# Mutating an antibody Fv against a Chitinophaga DUF2383 protein

The target is a DUF2383 domain-containing protein from Chitinophaga. Its site is a mostly helical surface with a short connecting loop, where charged side chains surround two methionines.

Target sequence: MQQGKTAAVLEDLIKINNDRIEGYEKAMKQAEDEDLKMLFGRMLEESRQYTEELNRLPGSQSDDGEKDTTMAGKIYRTWMDVKVSFGGADRHSILASCEFGEDAAQKSYRQALEQDLPEDVRTVVARQQAALKASHDKIRHLRDIEAVNK

Starting Fv: VH: EVQLVESGGGLVQPGGSLRLSCAASGFDFSSDWMNWVRQAPGKGLEWVGEILNYFGSYTTHYAESVKGRFTISRDDSKNSLYLQMNSLKTEDTAVYYCARVNLSLYPELFSVYPFDPWGQGTTVTVSS VL: DIVMTQTPLSLSVTPGQPASISCKSSQSLLGHNGKNFLNWVLQKPGQSPQRLIYEASKRSSGVPDRFSGSGSGTDFTLKISRVEAEDVGVYYCMQGRKNTTFGQGTKLEIK

A model of the two together, with the target as the first chain:
Amino acid sequence: MQQGKTAAVLEDLIKINNDRIEGYEKAMKQAEDEDLKMLFGRMLEESRQYTEELNRLPGSQSDDGEKDTTMAGKIYRTWMDVKVSFGGADRHSILASCEFGEDAAQKSYRQALEQDLPEDVRTVVARQQAALKASHDKIRHLRDIEAVNK
Amino acid sequence: EVQLVESGGGLVQPGGSLRLSCAASGFDFSSDWMNWVRQAPGKGLEWVGEILNYFGSYTTHYAESVKGRFTISRDDSKNSLYLQMNSLKTEDTAVYYCARVNLSLYPELFSVYPFDPWGQGTTVTVSS
Amino acid sequence: DIVMTQTPLSLSVTPGQPASISCKSSQSLLGHNGKNFLNWVLQKPGQSPQRLIYEASKRSSGVPDRFSGSGSGTDFTLKISRVEAEDVGVYYCMQGRKNTTFGQGTKLEIK
Repeated sequence: MQQGKTAAVLEDLIKINNDRIEGYEKAMKQAEDEDLKMLFGRMLEESRQYTEELNRLPGSQSDDGEKDTTMAGKIYRTWMDVKVSFGGADRHSILASCEFGEDAAQKSYRQALEQDLPEDVRTVVARQQAALKASHDKIRHLRDIEAVNK
Repeated sequence: EVQLVESGGGLVQPGGSLRLSCAASGFDFSSDWMNWVRQAPGKGLEWVGEILNYFGSYTTHYAESVKGRFTISRDDSKNSLYLQMNSLKTEDTAVYYCARVNLSLYPELFSVYPFDPWGQGTTVTVSS
Repeated sequence: DIVMTQTPLSLSVTPGQPASISCKSSQSLLGHNGKNFLNWVLQKPGQSPQRLIYEASKRSSGVPDRFSGSGSGTDFTLKISRVEAEDVGVYYCMQGRKNTTFGQGTKLEIK
């Protein structure tokens, strides 16, 4: 297995999880609804746990000389732009912004699993992707419910 | 027994600063959200703000009347909640209470037990 | 902010008689999980507040069953079936749906 390729993929997934943490931290500051505070806390813990799991994987330590900083970097920055959507602490607007960021995380994990990863690494990444899909679907569902109730 | 004890109240001049503490015991402080509530003399209860737990990144929220002047923090290793009050006004004169929001650790069960218990209060007087 | 309006603001009751306090919110307190984020708190004279009712109708541990809460959405009621001398104090409704706000309080006295 190529350690440099695995390290680059894992670094990108760590970056997207850190961006997801920052995104939900911003969403939390805007959230007034008690149920959203509880839900966003779960999302934060989810990504913190995934970051720790990824850091413990073989090959997670980068070769200091070269890293692949490709498309993941672009998608990674999407969460940083979410603040414009939080302009009134409006429940629908907050959820819509979170769902947009969840789409970016899904894309990053799909791209990671397209790479030739060691089986033990692939197993962890695939499990994280499935859990993140469930989280994405929950956010989308709540957003869609809120849109109907308007 | 579950207990909250406030301290640090006193007399301070307008424009001054004061730091209140709330010592918690008898429960898992680190898992709960914490609140400050105040009561001006002869008046009703007014929410000051909250601080979430570790899972919520210790995020704080404030009533508009105190935003930018008050800061809530916590130290889970000391089971302590703090309220830093700056740029104090006479309108900030009140008894200050801390109060717990007890949370379920399992979000699927989503049980919230708000504002139980309350501390005994500590008095802040802002006067010339 | 969600505004909480209590009526009456003062109530004098003969011992053994019922008492009723209304609380109205400017926005619905009914969450998407079907729970109402409405609580009742009592502050007895010289004491700190204590929670009586959470989720609109659930009694806190140790609260006598003569206290009952009802309502949903924007209209809520606290009832005391038979007022006792120990029930004297100020009753507040409070919402927990969007941060926290309190009603003005209802002072309960014995005639």

Residues are numbered sequentially along each chain, not by an antibody scheme. Every structure and outcome here is a computed prediction, with no experiment behind it.

## 1. Heavy-chain Y54F/S57R

With heavy-chain Y54F/S57R, predicted affinity falls far below that of the starting Fv, and no reliable complex emerges. Originally, heavy-chain Y54 hydrogen-bonds through its backbone to target R48, while heavy-chain S57 bonds to target E25 and R48. Phenylalanine could keep the backbone bond, so a bulky positive arginine beside R48 is the likelier problem.

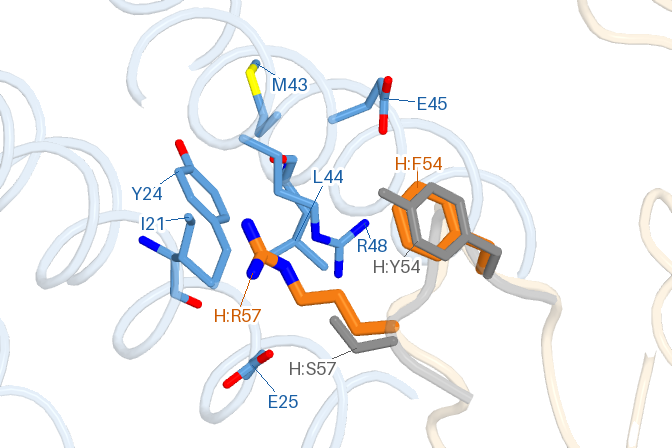
Heavy-chain Y54F/S57R overlaid on the starting pose near target E25, E45 and R48, with old side chains gray, new ones orange and target residues blue. The close-ups each come from a single predicted structure, whose polar contacts are dashed; the discussion ignores those that don't recur across predictions.

## 2. Heavy-chain Y54K / light-chain R97K

Heavy-chain Y54K with light-chain R97K is expected to hurt badly. Both original residues make backbone hydrogen bonds, Y54 to target R48 and R97 to target E34. Lysine could make either, so these contacts do not explain why the mutant cannot be placed with confidence.

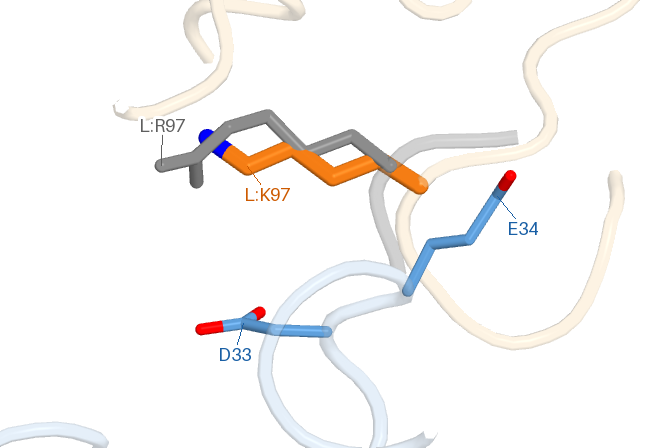
Light-chain R97K overlaid on the starting pose beside target D33 and E34.

## 3. Light-chain R97Y/K98E

Predicted affinity is much lower for light-chain R97Y/K98E, whose binding mode is uncertain. In the starting Fv, light-chain K98 rests against target E32 and D33. Glutamate there plausibly repels this acidic loop, though the tyrosine may also disturb the neighboring backbone bond to target E34.

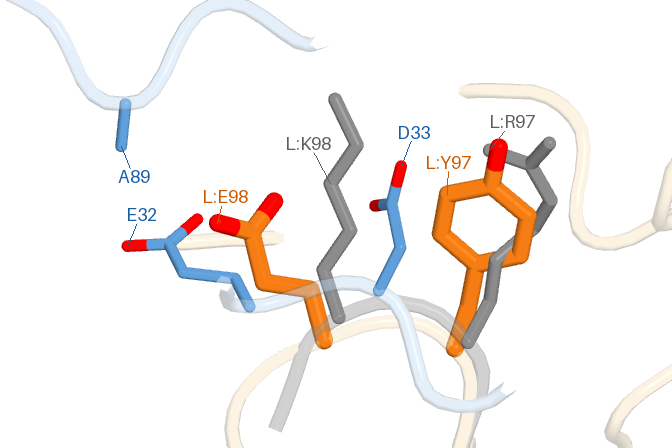
Light-chain R97Y/K98E overlaid on the starting pose near target E32, D33 and A89.

## 4. Heavy-chain L52Y/G56M

Heavy-chain L52Y/G56M sharply lowers predicted affinity and leaves no trustworthy pose. Heavy-chain L52 sits against target M28 and K37, and G56 of the same chain grazes target M28 and L44. Both replacements add bulk, which suggests crowding against the helices.

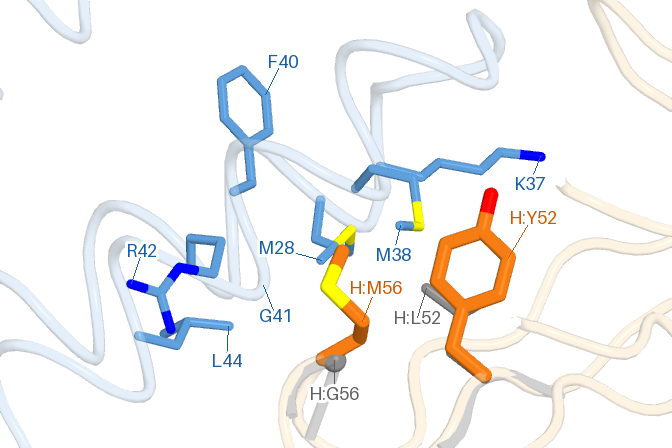
Heavy-chain L52Y/G56M overlaid on the starting pose among target M28, K37, G41 and L44.

## 5. Heavy-chain G56V/P107E

Predicted affinity falls steeply with heavy-chain G56V/P107E, so the starting Fv remains the current lead. Heavy-chain P107 only brushes target R42, and the mutant's own contacts cannot be assigned. Two unfavorable mutants now replace heavy-chain G56, hinting that glycine's size or flexibility matters, but neither isolates it.

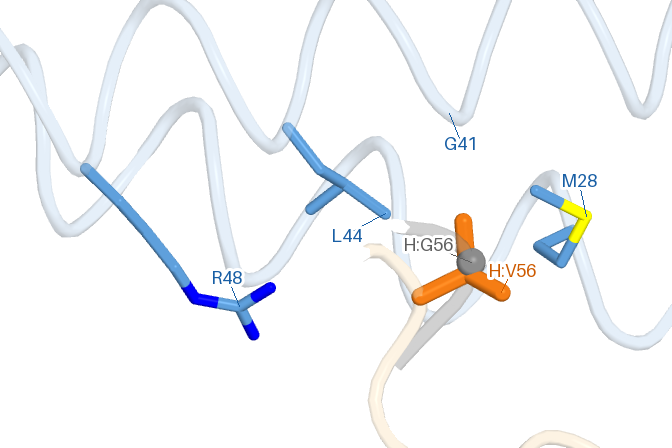
Heavy-chain G56V with target M28, G41, L44 and R48.

## 6. Heavy-chain F55Q

Predicted affinity rises with heavy-chain F55Q, which becomes the current lead. In CDR-H2, phenylalanine lies against target E45; glutamine instead meets target G41 and keeps the backbone bond to target R48. Removing an aromatic ring may suit this charged helix face. The gain comes even though heavy-chain F110 loses contact with target D35 and M38, and light-chain H32 loses its bond to target E146.

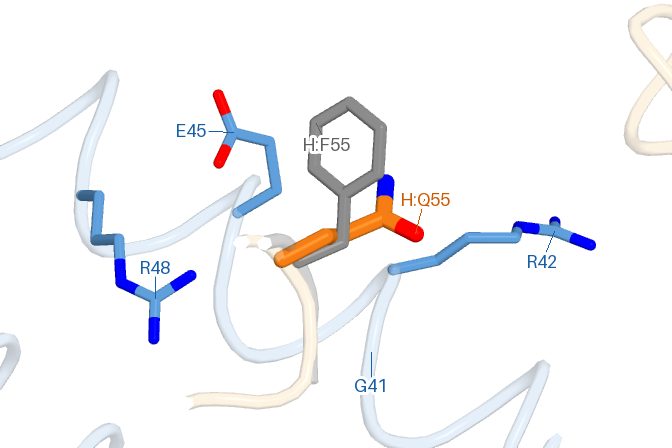
Heavy-chain F55Q with target G41, R42, E45 and R48.

## 7. Heavy-chain Y54K/S111M

Heavy-chain Y54K/S111M is expected to help and is carried forward. The lysine retains the backbone bond to target R48, and the CDR-H3 methionine lightly touches target M38, where serine had no steady contact. Heavy-chain T60 also gains hydrogen bonds to target K29. Neither mutation can claim the credit alone, but tolerance of Y54K here points toward light-chain R97K as the problem in mutant 2.

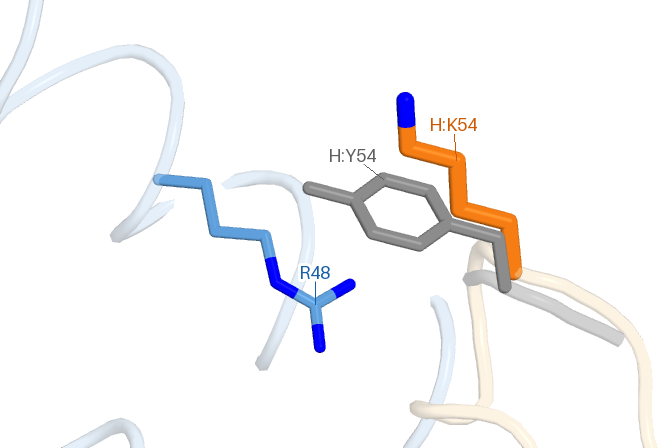
Heavy-chain Y54K beside target R48.

## 8. Heavy-chain S57G / light-chain R97Q

For heavy-chain S57G with light-chain R97Q, predicted affinity is far lower than the current lead's, with no dependable complex. Glycine removes the hydroxyl that suits target E25 and R48, while glutamine removes a positive charge beside the target's acidic loop. Either loss could be responsible.

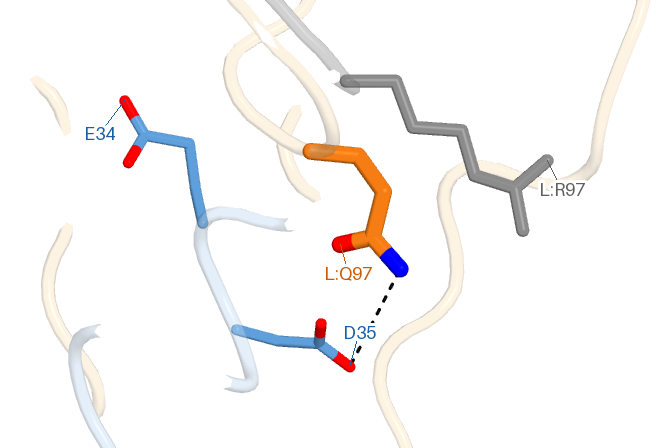
Light-chain R97Q beside target E34 and D35.

## 9. Heavy-chain E50A

On its own, heavy-chain E50A is expected to hurt. The glutamate forms a salt bridge with target K37, whereas alanine makes no lasting contact. The bonds from heavy-chain T60 to target K29 also disappear. This single mutation suggests that K37 benefits from an acidic partner.

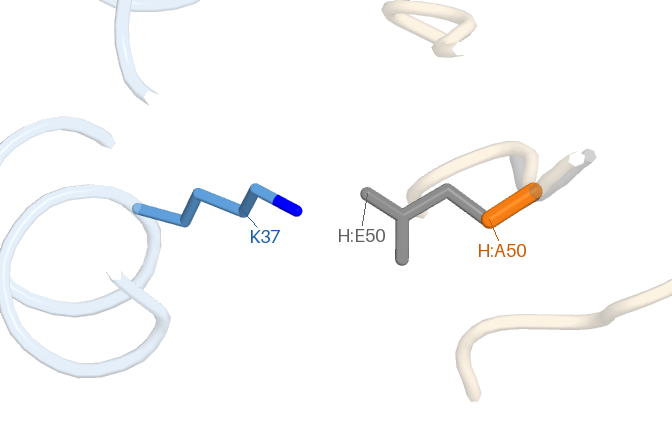
Heavy-chain E50A beside target K37.

## 10. Heavy-chain W33Y/M111Y

A large fall in predicted affinity follows heavy-chain W33Y/M111Y, and the pose becomes unreliable. Heavy-chain W33, in CDR-H1, covers target E34, K37 and M38. Tyrosine may fill that space less well, or the second tyrosine may crowd target M38, which heavy-chain M111 only skims.

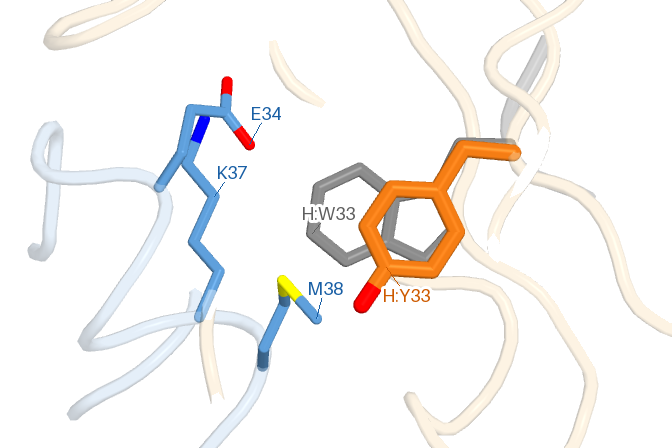
Heavy-chain W33Y with target E34, K37 and M38.

## 11. Heavy-chain Q55A

Heavy-chain Q55A leaves predicted affinity about unchanged, and the current lead keeps glutamine. Alanine trades contact with target G41 for target E45 and preserves the backbone bond to target R48. The gain in mutant 6 therefore probably owes more to losing phenylalanine than to any particular glutamine contact.

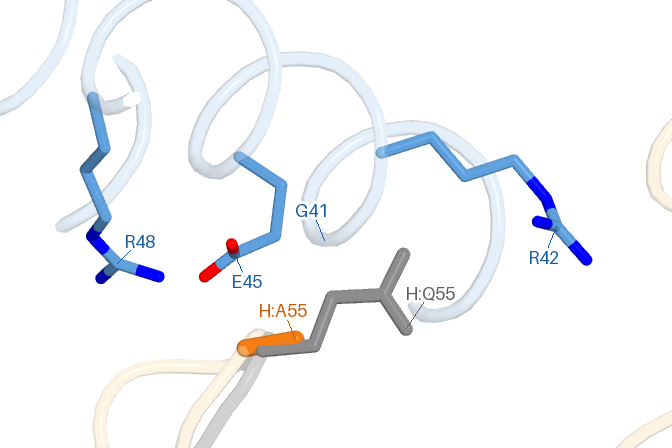
Heavy-chain Q55A with target G41, R42, E45 and R48.

## 12. Heavy-chain T59Q / light-chain N99W

Heavy-chain T59Q plus light-chain N99W is expected to hurt severely, yielding no credible complex. Heavy-chain T59 nestles against target M28 and K29. Light-chain N99 hydrogen-bonds to the backbone of target E32 and to target K37. Both replacements are larger, and tryptophan lacks asparagine's side-chain oxygen for K37, so crowding and lost bonding are both plausible.

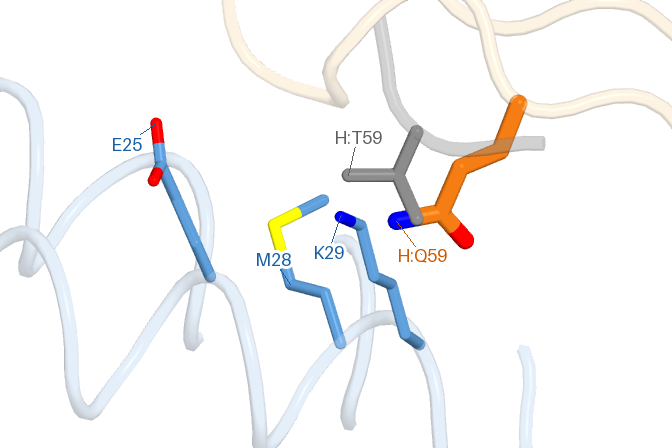
Heavy-chain T59Q with target E25, M28 and K29.

## 13. Heavy-chain Y106S / light-chain G96N

Predicted affinity is higher with heavy-chain Y106S and light-chain G96N, and both join the current lead. In CDR-L3, glycine scarcely reaches target E34, while asparagine hydrogen-bonds to it. Heavy-chain L103 also regains contact with target M38. The new bond is an appealing explanation, but Y106S could act indirectly, although neither tyrosine nor serine steadily touches the target.

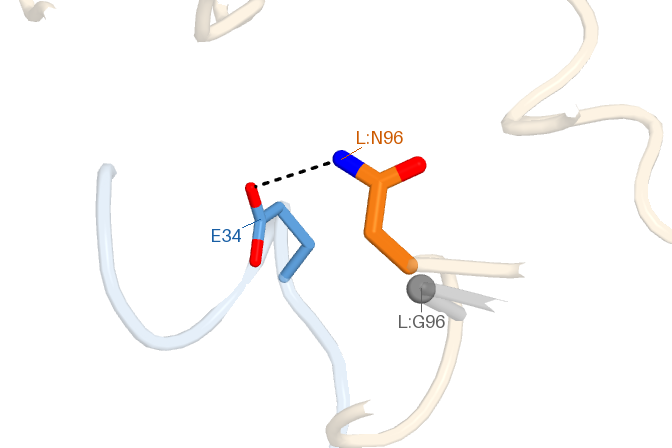
Light-chain G96N beside target E34.

## 14. Heavy-chain Q55Y/F110E

Predicted affinity falls with heavy-chain Q55Y/F110E. In the current lead, heavy-chain F110 lies against target M38 and R42; glutamate replaces that packing with salt bridges to target R42 and K138. The tyrosine returns an aromatic ring to target E45 and keeps the backbone bond to target R48. Apparently the new salt bridges do not offset the ring, the lost packing, or both.

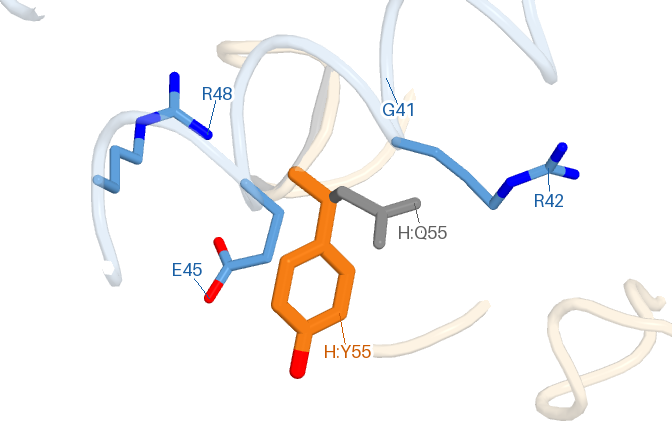
Heavy-chain Q55Y with target G41, R42, E45 and R48.

## 15. Light-chain H32I/N96D

Light-chain H32I/N96D gives much lower predicted affinity. In CDR-L1, isoleucine gives up histidine's bond to target R91 for a backbone bond to target D35 and packing against target D35 and L142. Aspartate replaces the bond to target E34 with a like charge, a probable source of repulsion. Light-chain N99 also loses its bond to target K37, and light-chain R97 approaches the similarly positive target R91.

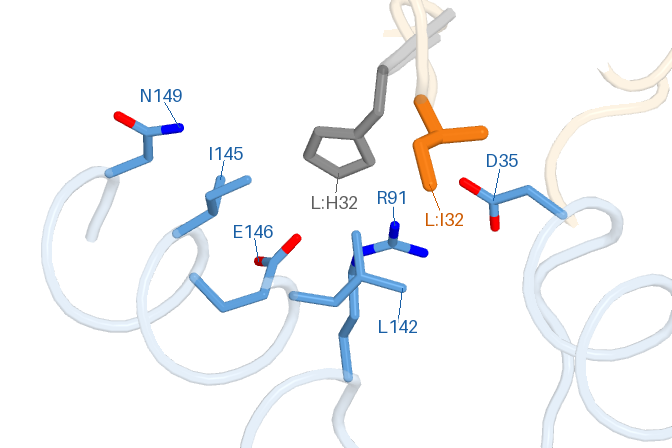
Light-chain H32I with target D35, R91, L142 and E146.

## The final lead and what the target favors

Mutant 13 is the best overall, with predicted affinity far higher than the starting Fv's and a confidently modelled interface. It carries heavy-chain Y54K/F55Q/Y106S/S111M and light-chain G96N.

Final Fv: VH: EVQLVESGGGLVQPGGSLRLSCAASGFDFSSDWMNWVRQAPGKGLEWVGEILNKQGSYTTHYAESVKGRFTISRDDSKNSLYLQMNSLKTEDTAVYYCARVNLSLSPELFMVYPFDPWGQGTTVTVSS VL: DIVMTQTPLSLSVTPGQPASISCKSSQSLLGHNGKNFLNWVLQKPGQSPQRLIYEASKRSSGVPDRFSGSGSGTDFTLKISRVEAEDVGVYYCMQNRKNTTFGQGTKLEIK

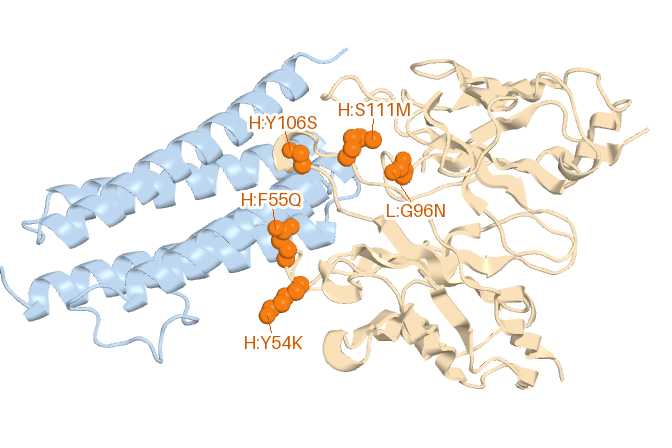
The final complex, with the target pale blue, the Fv pale orange and side chains that differ from the start as orange spheres.

The predictions favor polar partners for the target's charges: acidic heavy-chain E50 and the amide of light-chain N99 for target K37, a neutral donor at light-chain 96 for target E34, and a small hydroxyl at heavy-chain 57 for target E25 and R48. Nonpolar surfaces cover the methionines, with heavy-chain W33, L103, F110 and V112 on target M38, and heavy-chain L52 and T59 on target M28. At heavy-chain 55, glutamine and alanine serve about equally.

They argue against aromatic rings at heavy-chain 55, added bulk at heavy-chain 52, 56 and 59, acids at light-chain 96 and 98, and replacing light-chain R97. Only heavy-chain 50 and 55 are mutated alone, so the other preferences remain inferences from paired mutations and modelled contacts.